Shaping a nanobody against a streptococcal PRD domain

A leucine on one of the target's helices stood out at this site, ringed in the starting model by nonpolar side chains from the nanobody's loops and framework. The target is a PRD domain-containing protein from a Streptococcus species. Every structure and binding outcome here came from computational prediction, and none was measured.

Target sequence: MSRFHSPTIVNGETESSEVEETVKMTKIIQDITSIVRLYFSKEFDTESVYYYRFITHLKFFAQRIVSNTPFEGNEDDSLLDIIIKKYNKAYQCTEKIAEMIQKSYNFTLSDEEKMYLIIHVPRIMNASTK

Starting nanobody: QVKLEESGGGLVQAGGSLRLSCAASGRTDDIAIVGWFRQTPGKERELVAAILWLLGGTHYADSVKGRFTISRDNAKSTVYLQMNSLKPEDTAVYYCAARTYDNIGYYWGPGTQVTVSS

A model of the two together, with the target as the first chain:
Amino acid sequence: MSRFHSPTIVNGETESSEVEETVKMTKIIQDITSIVRLYFSKEFDTESVYYYRFITHLKFFAQRIVSNTPFEGNEDDSLLDIIIKKYNKAYQCTEKIAEMIQKSYNFTLSDEEKMYLIIHVPRIMNASTK
Amino acid sequence: QVKLEESGGGLVQAGGSLRLSCAASGRTDDIAIVGWFRQTPGKERELVAAILWLLGGTHYADSVKGRFTISRDNAKSTVYLQMNSLKPEDTAVYYCAARTYDNIGYYWGPGTQVTVSS
């Protein structure tokens, strides 16, 4: 028994809430990765360090969505226009992800979060070009 | 986790050339893009040039196209800005900045002064 900030809530509800949160995070990650796979008509190389790093960051991103904790960092988008031009397919993919997240989870991606996706997707998808 | 340090600034006469260096240390394998920015007193910082790490694509501000060239040396984890046909209007503090894959935001160098005299 470790809950002190919500004294009326039983441990079962707390554990059920943690399980529900984990299920939500898993679905968010699956929805994002499905969009990427479909958009590029490619599967991930799940043995790649790039895949592992991408999934790790998606877990933090999913946690922010589930917690409804928007990114509060200082947004500097001085390079965003360049990245959009040079990584245009990844940008278009990222816009579809942003649309899905807004519709399914009522959460607005920041430009910083979008830039993160735009730079990661080309690296992951290029890993399959050998 | 990435540290950047600029060098190569100084005083040069109009029409001259300088080569700036941005040396990166730390987790340099995590760099995704490097940009050169410049700032004059009382004005906002402006992008001068950028280089994409993965594909090597480059970008230049209109005011420097044809005069400046950005390049990199992968073995030294260093990005260069070759500045030719310098004008007094190029006088500024020049900063390099890196965006990495693993962190949101930018790592900035401390800057190097470039002064172009008539």

Numbering is sequential along each chain, with no antibody scheme applied. That leucine was L79, part of a hydrophobic patch with I82 and I83 and close to K86 and Y87. The binder's CDR3 also reached a helix carrying the target's E112, M115, I119, H120 and R123. Each trial made one edit to the incumbent, meaning the best design so far.

Trial 1 was N103K, at a CDR3 position with no steady hold on the target. The prediction was that the binder, given this edit, would likely bind no differently. The lysine found no lasting partner either, which probably explains the indifference, and the incumbent stayed.

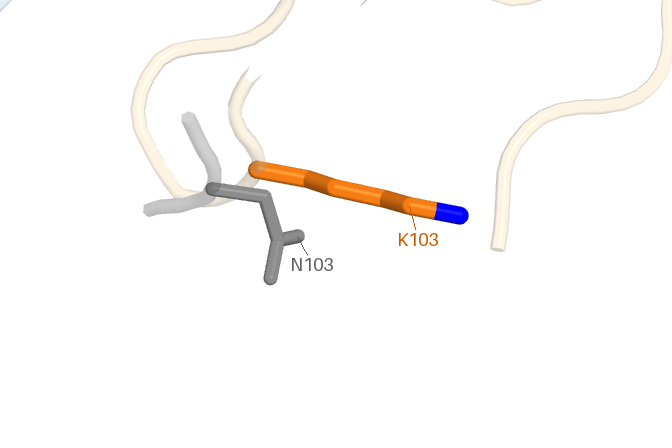
N103K, with no target residue near enough to draw; close-ups show the old side chain in gray, the new one in orange and target residues in blue. Only one of the repeated predictions is pictured each time, with dashes for its possible hydrogen bonds; some don't hold up in repeat predictions, and the text doesn't count them.

Trial 2 was I33T in CDR1, where the isoleucine lay against the target's L79 and I83. Relative to the incumbent, the variant was predicted to bind far worse. It had no reliable bound arrangement to inspect, but a smaller, polar threonine would plausibly cover those greasy side chains poorly. I33 was kept.

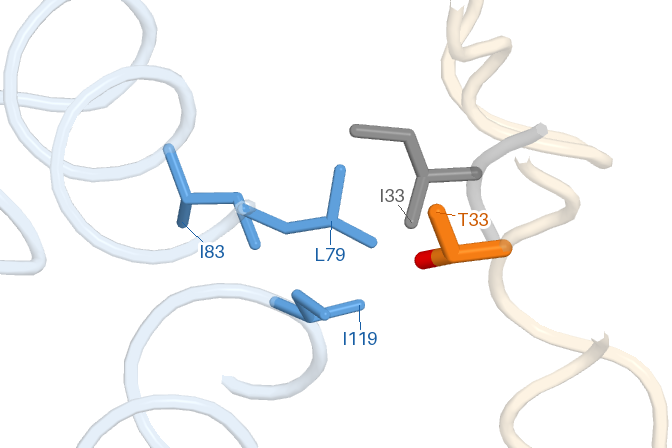
I33T beside the target's L79, I83 and I119.

Trial 3 was Y101W in CDR3. The tyrosine rested on the target's I119, H120 and R123 and made a backbone hydrogen bond with H120. The edit was computed to be strongly unfavorable and was dropped. The variant could not be placed with confidence, so it is only a guess that the larger indole did not fit.

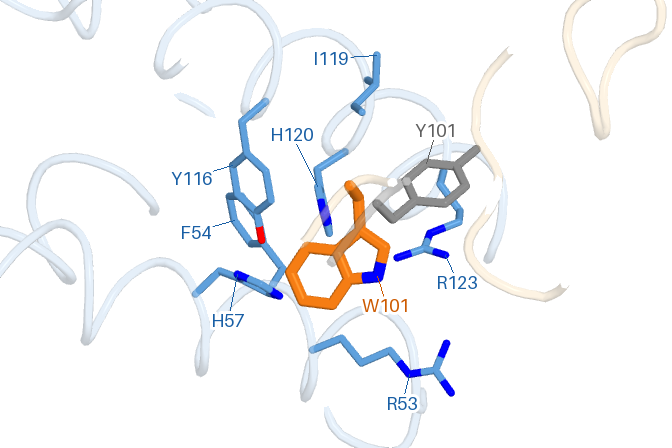
Y101W laid onto the earlier design's pose, with target residues including Y116, I119, H120 and R123.

Trial 4 was A50F in CDR2, replacing an alanine that only grazed the target's L79 and I82. The model estimated that this greatly diminished binding, so A50 stayed. No trustworthy complex emerged, and the gap beside the alanine may have been too tight for a ring.

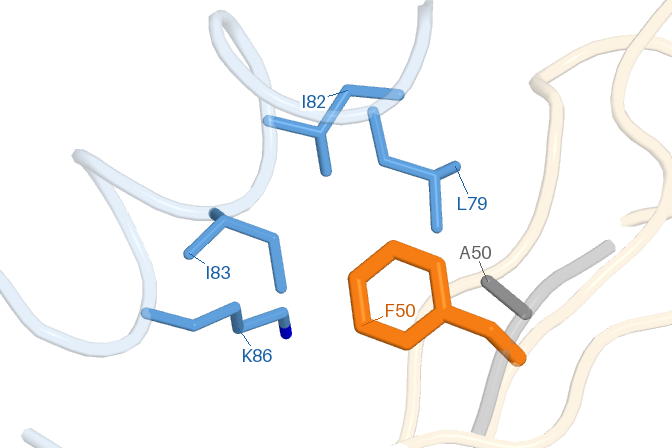
A50F near the target's L79, I82, I83 and K86.

Trial 5 was L55D in CDR2, where the leucine leaned on the target's Y87. Following this edit, predicted binding was enhanced, and the variant became the incumbent. The aspartate itself had no steady contact. Elsewhere, the binder's Y106 met the target's D77, its W108 reached S78 and hydrogen bonded to D76, and its L47 left L79. Acidic charge may suit the neighborhood of the target's K86, but the local contacts did not explain the gain.

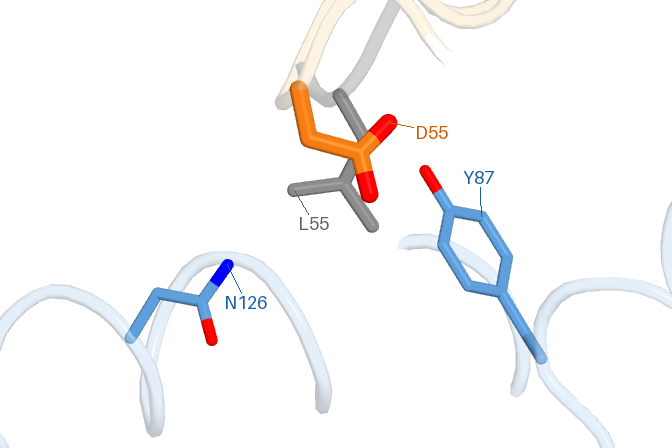
L55D with the target's Y87 and N126.

Trial 6 applied N103K to the new incumbent, whose asparagine still lacked a steady partner. Afterward, the binder was expected to bind about as strongly as before. K103 made a backbone hydrogen bond with the target's Y116, while the binder's Y106 and W108 lost hydrogen bonds to L79 and D76. These changes may have canceled out, and the edit was not kept.

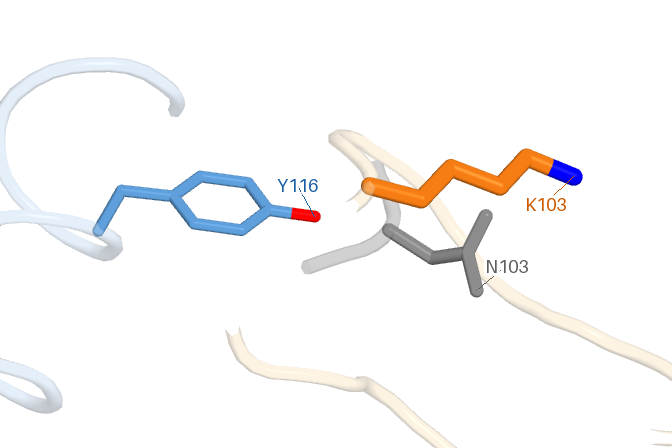
N103K next to the target's Y116.

Trial 7 was A50Y, at the alanine that brushed the target's L79 and I82. With this edit, the model suggested, the binder would likely bind worse. The tyrosine did press against L79, I82 and I83, but the binder's F37 lost S78 and L79, and its L47 lost I82. As suspected for phenylalanine, a ring here seemed to crowd an already occupied patch. A50 remained.

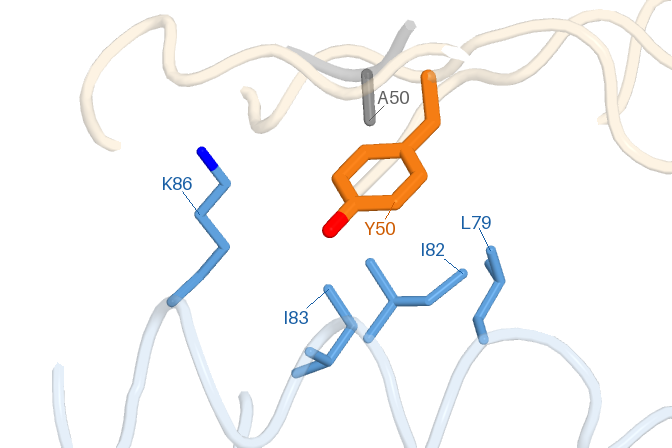
A50Y among the target's L79, I82, I83 and K86.

Trial 8 was I104L in CDR3, where the isoleucine sat against the target's F71 and E112. Compared with the incumbent, the predicted binding was about the same. Leucine kept both partners and added Y116, though the binder's Y106 and W108 again gave up hydrogen bonds. Either isomer apparently supplied enough nonpolar surface, and I104 stayed.

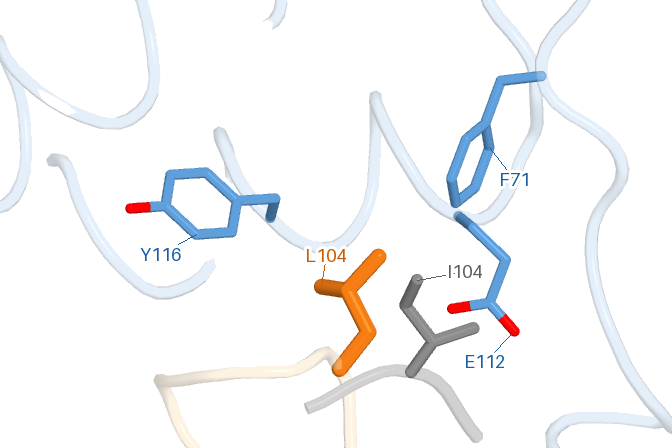
I104L against the target's F71, E112 and Y116.

Trial 9 was Y101K, replacing the ring that spanned the target's I119, H120 and R123. The prediction was heavily unfavorable. Lysine held on to I119 alone and put its positive charge near R123, and the binder shifted on the target. Lost ring packing and charge repulsion probably both contributed, so the tyrosine was retained.

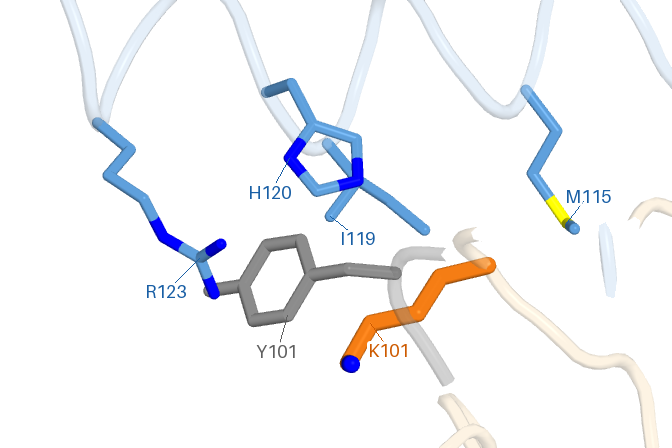
Y101K with the target's M115, I119, H120 and R123.

Trial 10 was R99F in CDR3. The arginine formed a salt bridge with the target's E112 and lay along M115. By the model's estimate, the edit left binding essentially unchanged. Phenylalanine contacted M115 and I119, suggesting that nonpolar packing could stand in for the salt bridge. The incumbent kept R99.

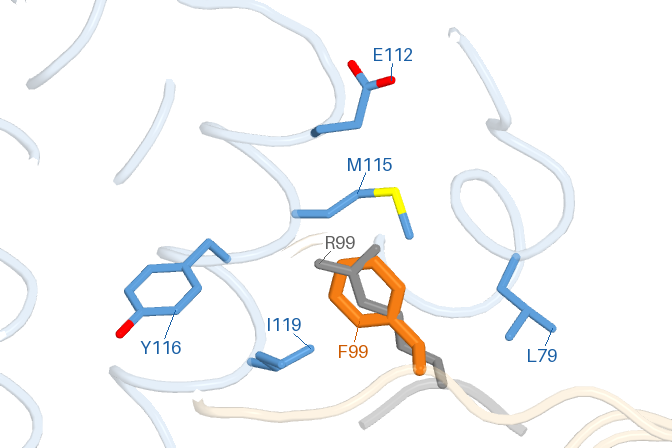
R99F near the target's L79, E112, M115, Y116 and I119.

Trial 11 was Y101F, removing just the hydroxyl from the tyrosine on the target's I119, H120 and R123. After this edit, modelled binding was sharply reduced, and Y101 stayed. The phenylalanine kept all those partners and the backbone hydrogen bond to H120, although the binder's Y106 lost its links to D77 and L79. The hydroxyl seemed to matter, but the contacts did not reveal why.

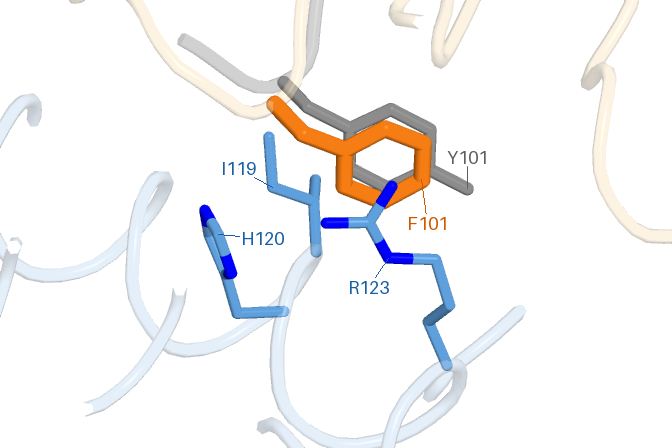
Y101F against the target's I119, H120 and R123.

Trial 12 was L52F in CDR2, where the leucine touched the target's K86 and Y87. The edited binder was predicted to bind more strongly and became the incumbent. Phenylalanine kept those contacts and extended to I82 and I83. The binder's D55 now formed a salt bridge with K86, while its T58 lost a backbone hydrogen bond to that lysine. The broader ring probably covered more of the hydrophobic patch.

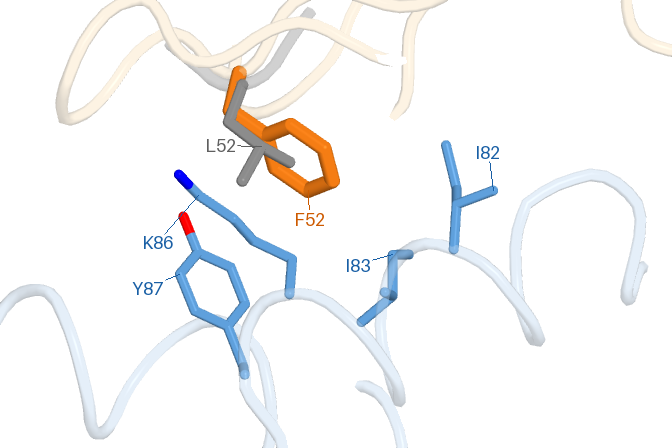
L52F with the target's I82, I83, K86 and Y87.

Trial 13 was D55R, at the aspartate now paired with the target's K86. Given this edit, the binder was expected to bind worse. Arginine hydrogen bonded to the target's N126 but gave up the salt bridge, and the binder's D30 and D102 lost theirs with R53. A negative charge appeared to suit this spot better than a positive one, and D55 was kept.

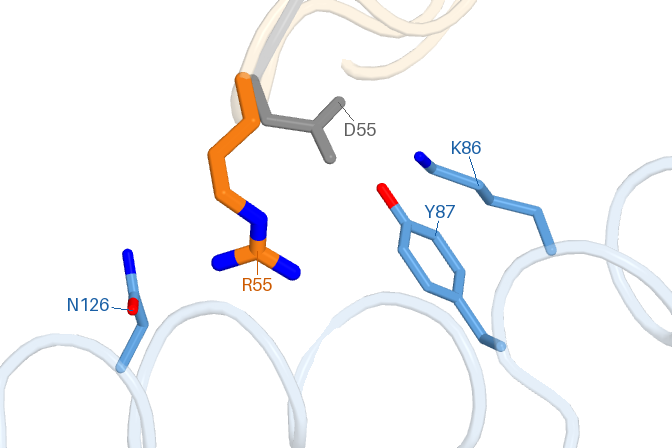
D55R near the target's K86, Y87 and N126.

Trial 14 was F52R, replacing the ring that covered the target's I82, I83, K86 and Y87. Against the incumbent, predicted binding was far worse. Arginine retained only Y87, the binder moved, and its I33 lost L79 while its D55 lost K86. A cation was probably a poor match for two isoleucines and a lysine, so F52 stayed.

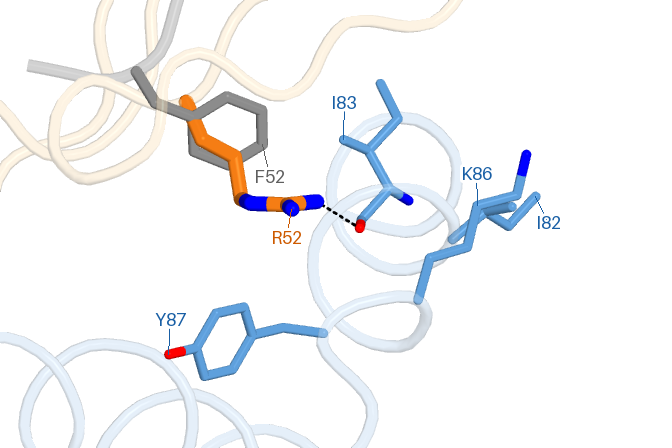
F52R beside the target's I82, I83, K86 and Y87.

Trial 15 was R99I. In this incumbent, the arginine paired with the target's E112 and touched I119. The edit was computed to be favorable and was kept. Isoleucine settled against L79 and M115, the binder's N103 and I104 gained backbone hydrogen bonds to Y116, and its Y106 bonded to the backbone of S78. Since phenylalanine had only broken even, albeit in an earlier incumbent, a compact branched shape may have mattered as well as hydrophobicity.

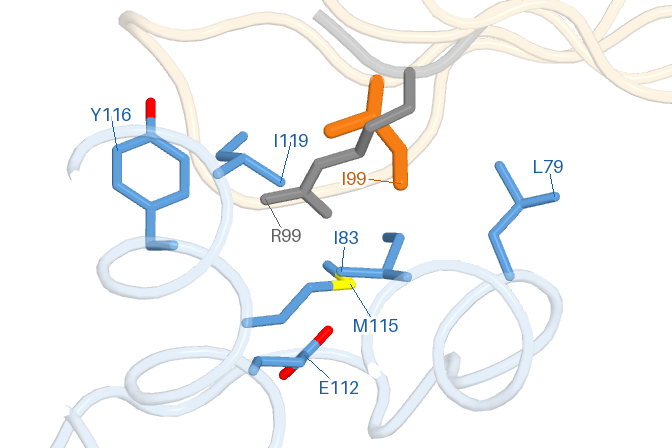
R99I among the target's L79, I83, E112, M115, Y116 and I119.

The best design overall combined L55D, L52F and R99I. It was predicted to bind far better than the starting nanobody, with a confidently modelled interface.

Final nanobody: QVKLEESGGGLVQAGGSLRLSCAASGRTDDIAIVGWFRQTPGKERELVAAIFWLDGGTHYADSVKGRFTISRDNAKSTVYLQMNSLKPEDTAVYYCAAITYDNIGYYWGPGTQVTVSS

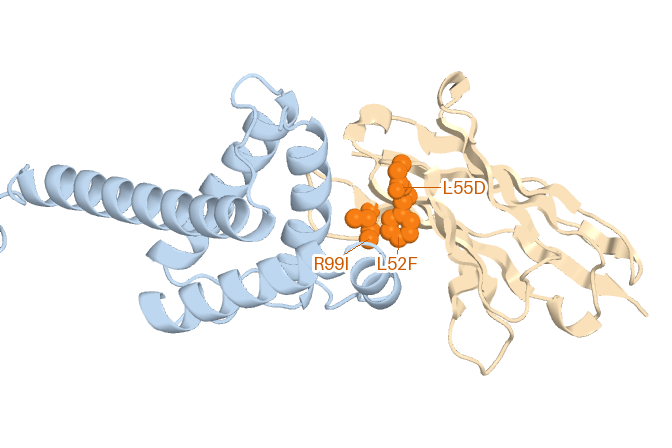
The final complex, with the target in pale blue, the binder in pale orange and the side chains that differ from the start as orange spheres.

For this target, the predictions favored close nonpolar cover of L79, I82, I83 and M115. On the binder, that meant isoleucine at 33 and 99 and phenylalanine at 52, supported by F37, L47 and Y106, with a small residue at 50. They favored tyrosine specifically at 101, against the target's I119, H120 and R123, and aspartate at 55, near its K86. Binder position 103 tolerated lysine and 104 tolerated leucine, while the salt bridge to the target's E112 was dispensable. The changes to avoid, by these predictions, were a polar threonine at 33, aromatic bulk at 50, arginine at 52 or 55, and any of the tested replacements for Y101, even phenylalanine.